Scientist: The target is hemerythrin, with this sequence: MPFDFKWKEEYSMHVQEIDQQHKKMIGMISDLFDSINKKDTKEKLGGILDELIKYAGYHFATEEKYFVLFNYENTEEHINEHHKFTAKVLDLQKKYLNHEIEISFELIDFLEDWLLYHLLESDKKYIKCFTEHGLK

The starting nanobody, numbered sequentially rather than by an antibody scheme, is: QVQLQESGGGLVQPGGSLRLSCAASGSISSIDYVGWYRQAPGKQREPVAISFPGGEIYYAEPVKGRFTISRDNAQNKVYLQMNSLKPEDTAVYYCWLLNRATGRSSWGQGTQVTVSS

A model of the two together, with the target as the first chain:
């Protein structure tokens, strides 16, 4: 699959709040990619990763709030996916801060692959639940 | 698997107050979701108040301004202060915890709240 950090209409969950958050995350991954390509400082790369991790947590909290409030049938599986991703990226951040790894295009590939799975496989499953409960 | 036990329910007159308490058998993590649900006779269980990680709190519209959820993670307790009680608040109230690491919910056995003159 070609590398693409731009929003596409096929990524829409038909919920404005969620789509805005997904667009933001796509942009942050693109910013990290551009920063690696420009050979920016370790401090700048670490800062972009940190903001991405914080924003992902915020985004997951938004989705999980609706899972809980709407009694979404796949809540357990979906929250577990969020936790696994969060645990993985926090571990990578820790290793980066300890000088054990570098931020590289392999990290970008991981982030993109995960986000595309999240959008196209996992999140698509909740569209009916969210829209039936009135989210627009 | 965390076990939850509610207390503090009872019979109260309209306009009265009750404070529900929920004791957890294990640790409540700051990232877990905790809340209170209720089930009135002949109705489905519905959320009343939910404390989300990061400090956001949800209250159902009928209880906004009257009920207050709080949590004490150090003591593994969750509370629901219920003020200005109305007959329509009559229900079994359930403590609820969602373990965010697993996505699994735990429920208490419930405590009866009856608001009647």
């Amino acid at each position: 699959m070609p590398f693409d950090f731009k929003w596409k209409e096929e990524y829409s969950m038909h919920v404005q709040e969620i789509d805005q958050q997904h667009k933001k995350m796509i942009g942050m991954i693109s910013d990290l990619f551009d920063s690696i390509n420009k050979k920016d400082t370790k401090e700048k790369l670490g800062g972009i990763l940190d903001e991405l991790i914080k924003y992902a947590g915020y985004h997951f909290a938004t989705e999980e709030k609706y899972f809980v409030l709407f009694n979404y049938e796949n809540t357990e599986e979906h929250i577990n996916e969020h936790h696994k991703f969060t645990a993985k990226v926090l571990d990578l951040q820790k290793k980066y801060l300890n000088h054990e790894i570098e931020i590289s295009f392999e990290l970008i590939d991981f982030l993109e692959d995960w986000l595309l799975y999240h959008l196209l496989e996992s999140d698509k499953k909740y569209i009916k639940c969210f829209t039936e409960h009135g989210l627009k | 698997q965390v076990q939850l036990q509610e207390s503090g329910g009872g019979l109260v007159q309209p306009g009265g107050s009750l404070r529900l308490s929920c004791a957890a058998s294990g640790s409540i993590s700051s990232i877990d979701y905790v809340g209170w649900y209720r089930q009135a006779p002949g109705k489905q269980r519905e959320p009343v108040a939910i404390s989300f990680p990061g400090g956001e709190i949800y209250y159902a519209e009928p209880v906004k301004g009257r009920f207050t959820i709080s949590r004490d993670n150090a003591q593994n307790k969750v509370y629901l202060q219920m003020n200005s009680l109305k007959p329509e608040d009559t229900a079994v109230y359930y403590c609820w915890l969602l373990n965010r690491a697993t996505g699994r919910s735990s429920w208490g056995q419930g405590t009866q709240v009856t608001v009647s003159s």

Colleague: All the structures and outcomes here are computed predictions, with no experimental check.

Scientist: Does the nanobody's Tyr58Phe mutant, in CDR2, still hold onto the target as well as before?

Colleague: Yes, it is predicted to hold about as well. Either ring rests against target Leu69, which suggests that the tyrosine hydroxyl adds little to this hydrophobic contact. The starting sequence remains the working design.

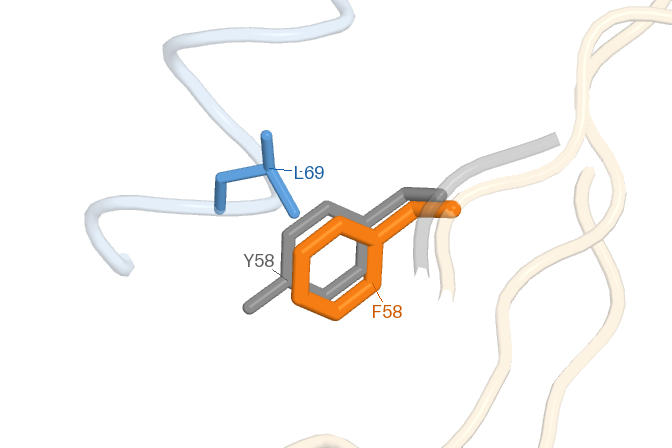
Tyr58Phe beside target Leu69, with the old side chain gray, the new one orange and target residues blue. Only one of the repeated predictions is pictured each time, with dashes for its possible hydrogen bonds; the description keeps to bonds found in a majority of the models.

Scientist: What's the verdict on Arg100Tyr with Gly103Ala, both in CDR3?

Colleague: Unfavourable, with much weaker predicted binding. Arg100 forms a salt bridge with target Glu64, and Gly103 grazes target Glu76 and Ile79, but the mutant cannot be placed reliably. Losing the charge or enlarging the glycine could each be responsible, and this pair doesn't separate them.

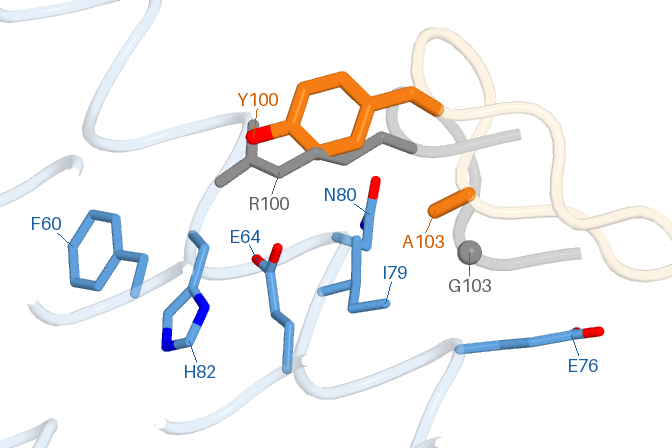
Arg100Tyr and Gly103Ala among target residues including Glu64, Glu76 and Ile79.

Scientist: Is Ala101Ser, in the same loop, tolerated without loss of affinity?

Colleague: Yes, and predicted affinity even improves. Both residues lie against target His83 and make a backbone hydrogen bond to target Asn80, so the contacts don't explain the gain. A small hydroxyl may suit these polar surroundings. Ser101 joins the working design.

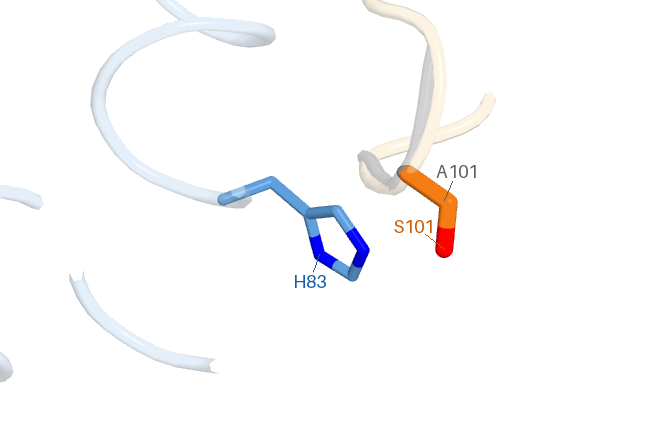
Ala101Ser beside target His83.

Scientist: After Phe52Asp in CDR2, does the binder attach better?

Colleague: No, it is predicted to attach far less well. The ring lies across target Lys65, Val68 and Leu69, and with aspartate no dependable bound arrangement emerges. Although a carboxylate could in principle pair with the lysine, it is probably a poor cover for the valine and leucine.

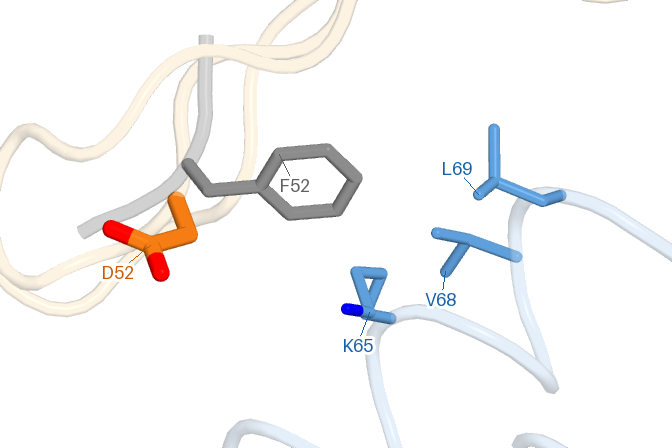
Phe52Asp with target Lys65, Val68 and Leu69.

Scientist: What is the net effect of putting Gly103Lys into the working design?

Colleague: A large net loss in modelled binding. Glycine only brushes target Glu76 and Ile79, yet the lysine mutant has no convincing fit, despite that nearby acid. There may be little room for a side chain, or CDR3 may need a backbone shape that glycine adopts easily.

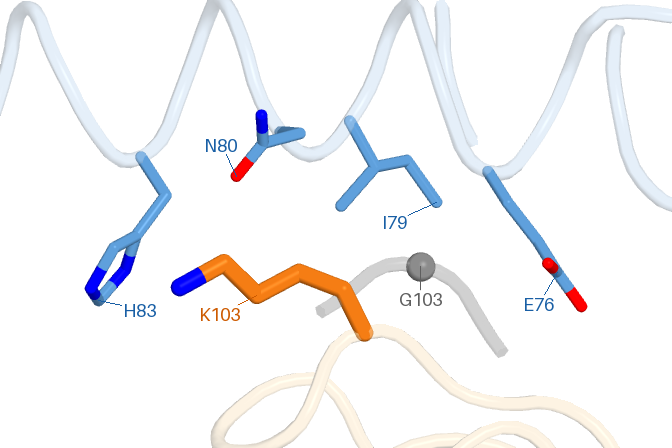
Gly103Lys with target Glu76, Ile79, Asn80 and His83.

Scientist: Does the Ser101Gln mutant hold on as well as the working design?

Colleague: Yes, about as well in the prediction. Glutamine keeps the backbone hydrogen bond to target Asn80 and the contact with target His83. A longer polar side chain seems to fit without adding anything, so serine stays.

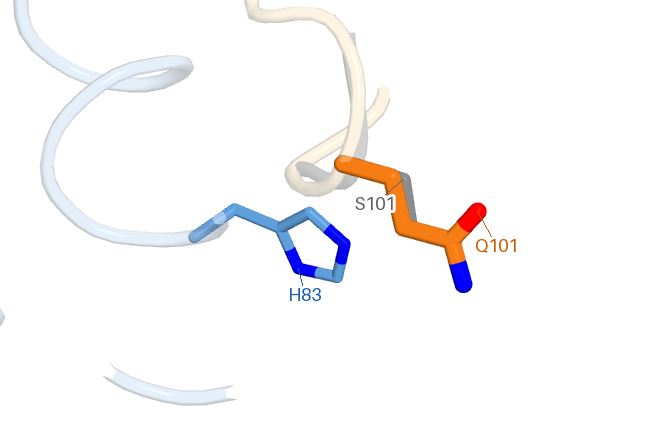
Ser101Gln beside target His83.

Scientist: What's the verdict on Gly55Asp in CDR2?

Colleague: Favourable: predicted binding improves. Neither residue touches the target consistently, so no direct contact accounts for it. Aspartate might influence the loop's shape or the local charge, but that is conjecture. Asp55 is carried forward with Ser101.

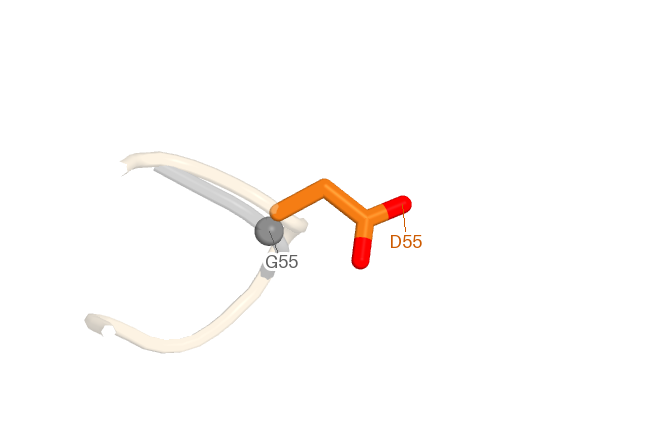
Gly55Asp, with no target residue close enough to be drawn.

Scientist: Are Glu56Asp in CDR2 and Arg104Lys in CDR3 tolerated together?

Colleague: Yes, and computed affinity even improves. Asp56 keeps the salt bridge to target Lys65, while Lys104, like the arginine, lies against target Glu76 and pairs with its charge. Binder Phe52 loses its contact with target Leu69. The smaller charged residues may fit those pairings better, though neither replacement can be credited alone. Both enter the working design.

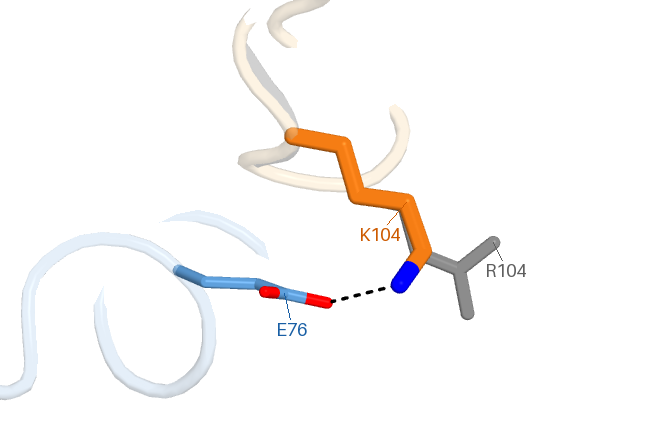
Arg104Lys beside target Glu76.

Scientist: Does the binder attach better after Thr102Arg in CDR3?

Colleague: No, it is expected to attach much less well. Threonine skims target Glu76 and Asn80, whereas arginine skims only Asn80. Binder Ser105 gains a backbone hydrogen bond to target Glu76, but binder Lys104 no longer nestles against that residue. The long, charged side chain may be disturbing how the loop sits.

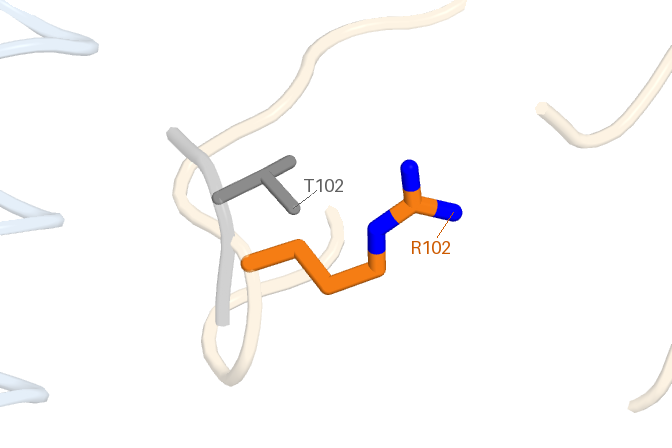
Thr102Arg, with no target residue near enough to be shown.

Scientist: What is the net effect of Leu98Tyr, also in CDR3?

Colleague: A large net loss in predicted binding. Leucine meets target Ile79 in a typical aliphatic contact, and the tyrosine mutant has no trustworthy position on the target. A longer, rigid side chain with a polar tip plausibly fits that space badly.

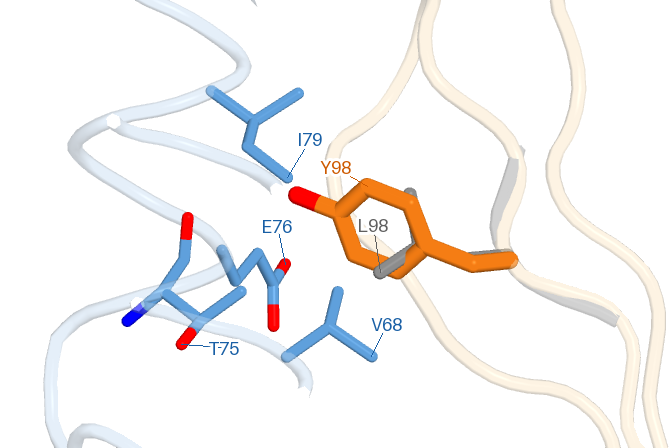
Leu98Tyr laid onto the earlier design's pose, with target Val68, Thr75, Glu76 and Ile79.

Scientist: Does the Tyr58Leu mutant still hold on as well as before?

Colleague: No, its predicted hold is far weaker. Leucine still touches target Leu69, and binder Ile50 gains a contact with target Val68, but the salt bridge from binder Lys104 to target Glu76 disappears. Since phenylalanine is tolerated here, I infer that the flat ring matters beyond simply being hydrophobic.

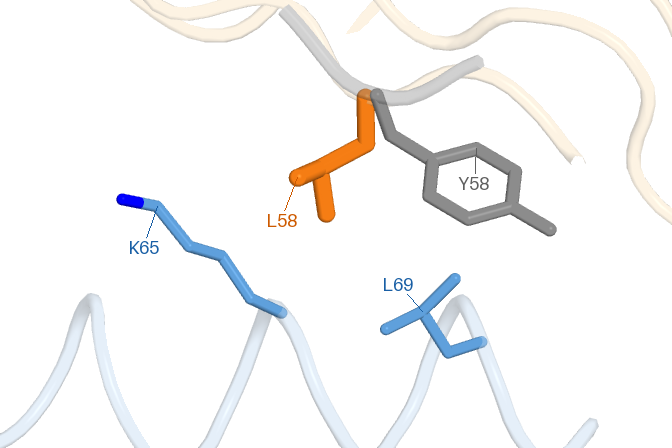
Tyr58Leu with target Lys65 and Leu69.

Scientist: What's the verdict on Arg100Pro?

Colleague: Strongly unfavourable for modelled binding. The salt bridge to target Glu64 gives way to glancing contacts with target Ile79 and His83. Proline both removes the positive charge and restricts the backbone, and either could contribute.

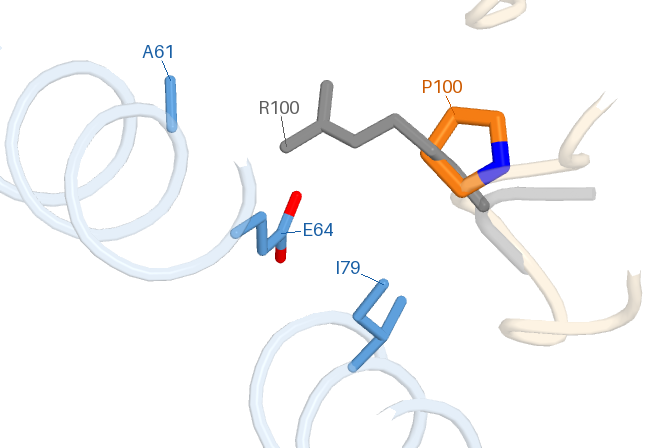
Arg100Pro with target Ala61, Glu64 and Ile79.

Scientist: Is Ser101Tyr tolerated without loss of affinity?

Colleague: No, predicted affinity falls. In the current working design, serine touches target His83 but no longer shows the backbone hydrogen bond to target Asn80. Tyrosine makes both contacts, so they don't explain the loss. Its bulky ring may be harder to accommodate than serine or flexible glutamine.

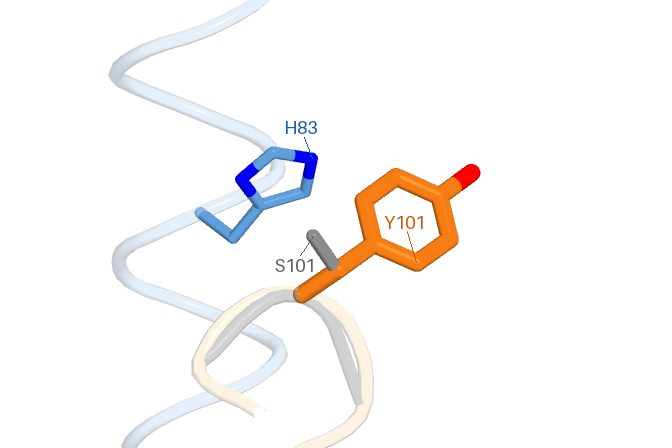
Ser101Tyr beside target His83.

Scientist: With Arg100Tyr on its own, does the binder attach better?

Colleague: No, it attaches far less well in the prediction. Tyrosine cannot replace the salt bridge to target Glu64, and the mutant's placement is uncertain. This replacement is therefore damaging even without Gly103Ala. Taken with proline, it suggests that arginine's charge and reach matter here.

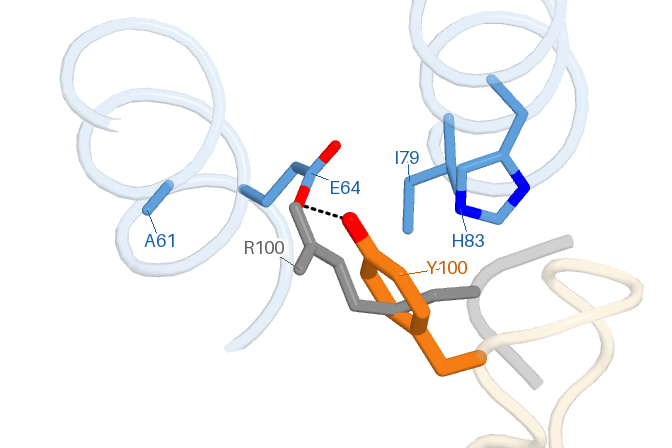
Arg100Tyr with target Ala61, Glu64, Ile79 and His83.

Scientist: What is the net effect of Ile50Val with Tyr58Gln, both in CDR2?

Colleague: A net loss in computed binding. Ile50 only grazes target Val68 and Leu69, whereas valine settles against Val68, and Gln58 keeps the Leu69 contact. Binder Arg45 gains a backbone hydrogen bond to target Asn71, and binder Pro47 meets Leu69. However, binder Lys104 loses its salt bridge to target Glu76, as it does with Tyr58Leu. Removing the ring may shift the binder, though the two replacements aren't separated.

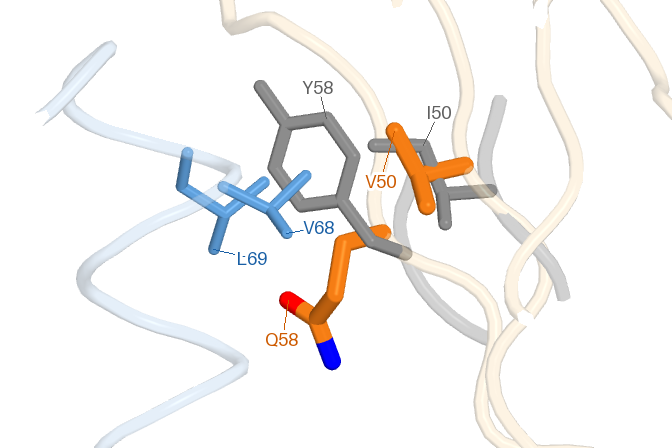
Ile50Val and Tyr58Gln with target Val68 and Leu69.

Scientist: Does the Ser101Glu mutant hold on as well as before?

Colleague: Yes, it is expected to hold about as well. Glutamate keeps the contact with target His83 and adds the backbone hydrogen bond to target Asn80, with no clear benefit. As with glutamine, a flexible polar side chain seems acceptable. The working design keeps serine.

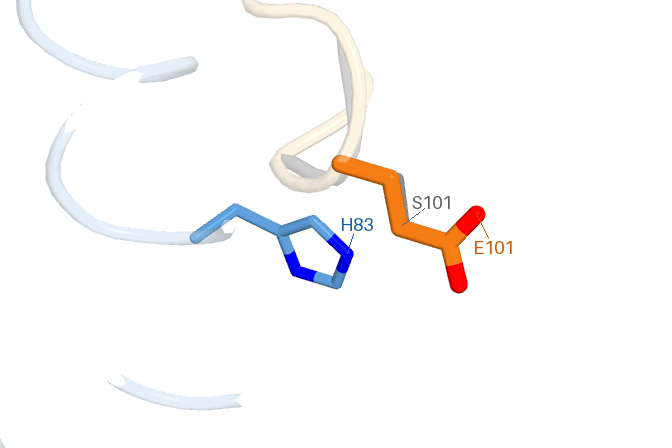
Ser101Glu beside target His83.

Scientist: What's the verdict on combining Ser101Glu with Asp56Glu?

Colleague: Unfavourable, with weaker predicted binding. Glu56 still forms the salt bridge to target Lys65, and Glu101 again contacts target Asn80 and His83. Because Ser101Glu alone is neutral, the loss points to Asp56Glu, at least in this combination. The shorter acid may offer better geometry, though the contacts don't show why.

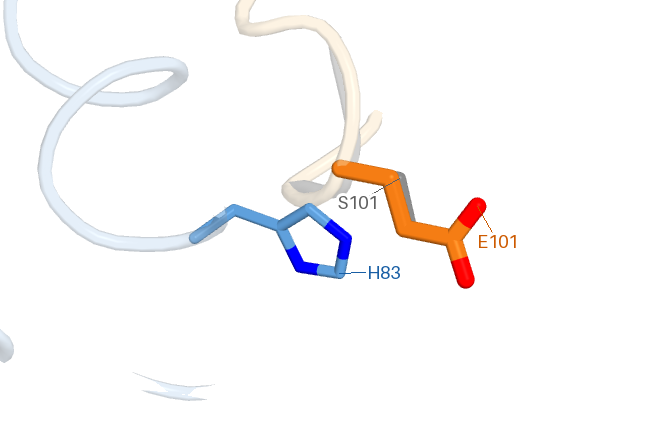
Ser101Glu in the double mutant, beside target His83.

Scientist: Is Tyr33His in CDR1, together with Ser101Thr, tolerated without loss of affinity?

Colleague: No, predicted affinity drops sharply. Histidine still lies against target Glu64 and Val68 but lacks tyrosine's hydrogen bond to Glu64. Threonine keeps the contact with target His83, and binder Phe52 regains target Leu69. The missing hydrogen bond is a plausible cause, but neither replacement appears alone, so threonine may contribute too.

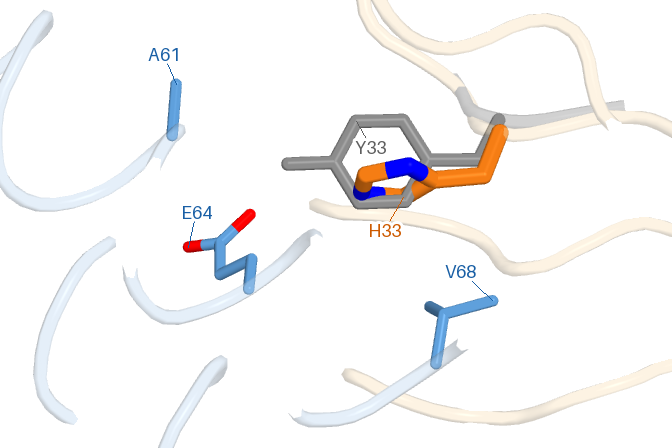
Tyr33His with target Ala61, Glu64 and Val68.

Scientist: Which design comes out best overall?

Colleague: The one carrying Gly55Asp, Glu56Asp, Ala101Ser and Arg104Lys. It is predicted to bind far better than the starting nanobody, with a confidently modelled interface. Its sequence is: QVQLQESGGGLVQPGGSLRLSCAASGSISSIDYVGWYRQAPGKQREPVAISFPGDDIYYAEPVKGRFTISRDNAQNKVYLQMNSLKPEDTAVYYCWLLNRSTGKSSWGQGTQVTVSS

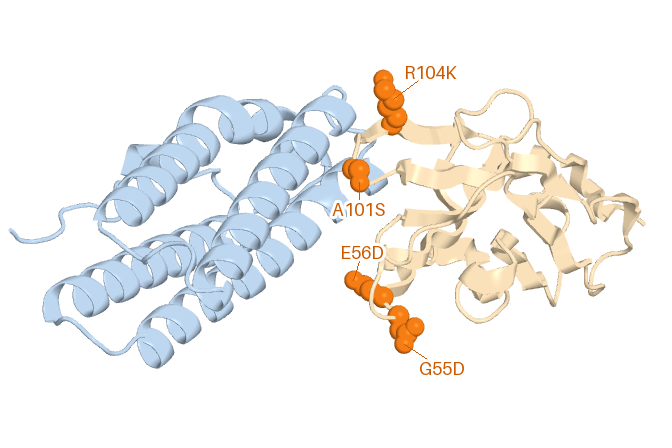
The whole final complex, with the target pale blue, the binder pale orange and side chains that differ from the start as orange spheres.

Scientist: So what does this target want from a binder?

Colleague: The predictions favour covering a hydrophobic patch on its helices while pairing the charges around it. Binder Tyr33, Phe52 and Trp96 meet target Val68, although no mutant probes Trp96. An aromatic ring at binder position 58 suits target Leu69, and binder Leu98 suits target Ile79.

For the charges, they favour binder Arg100 and the Tyr33 hydroxyl facing target Glu64, an acid at binder position 56 facing target Lys65, and a base at binder position 104 facing target Glu76, with aspartate and lysine the preferred pair. Binder position 101, beside target His83, does best with serine or a flexible polar residue, and binder Asp55 helps without a steady contact.

They argue against putting an acid at binder position 52, removing the ring at 58 or the arginine at 100, and introducing tyrosine at 98 or 101, arginine at 102 or lysine at 103. Even CDR3 positions that hardly touch the target can cost a great deal of predicted binding when enlarged.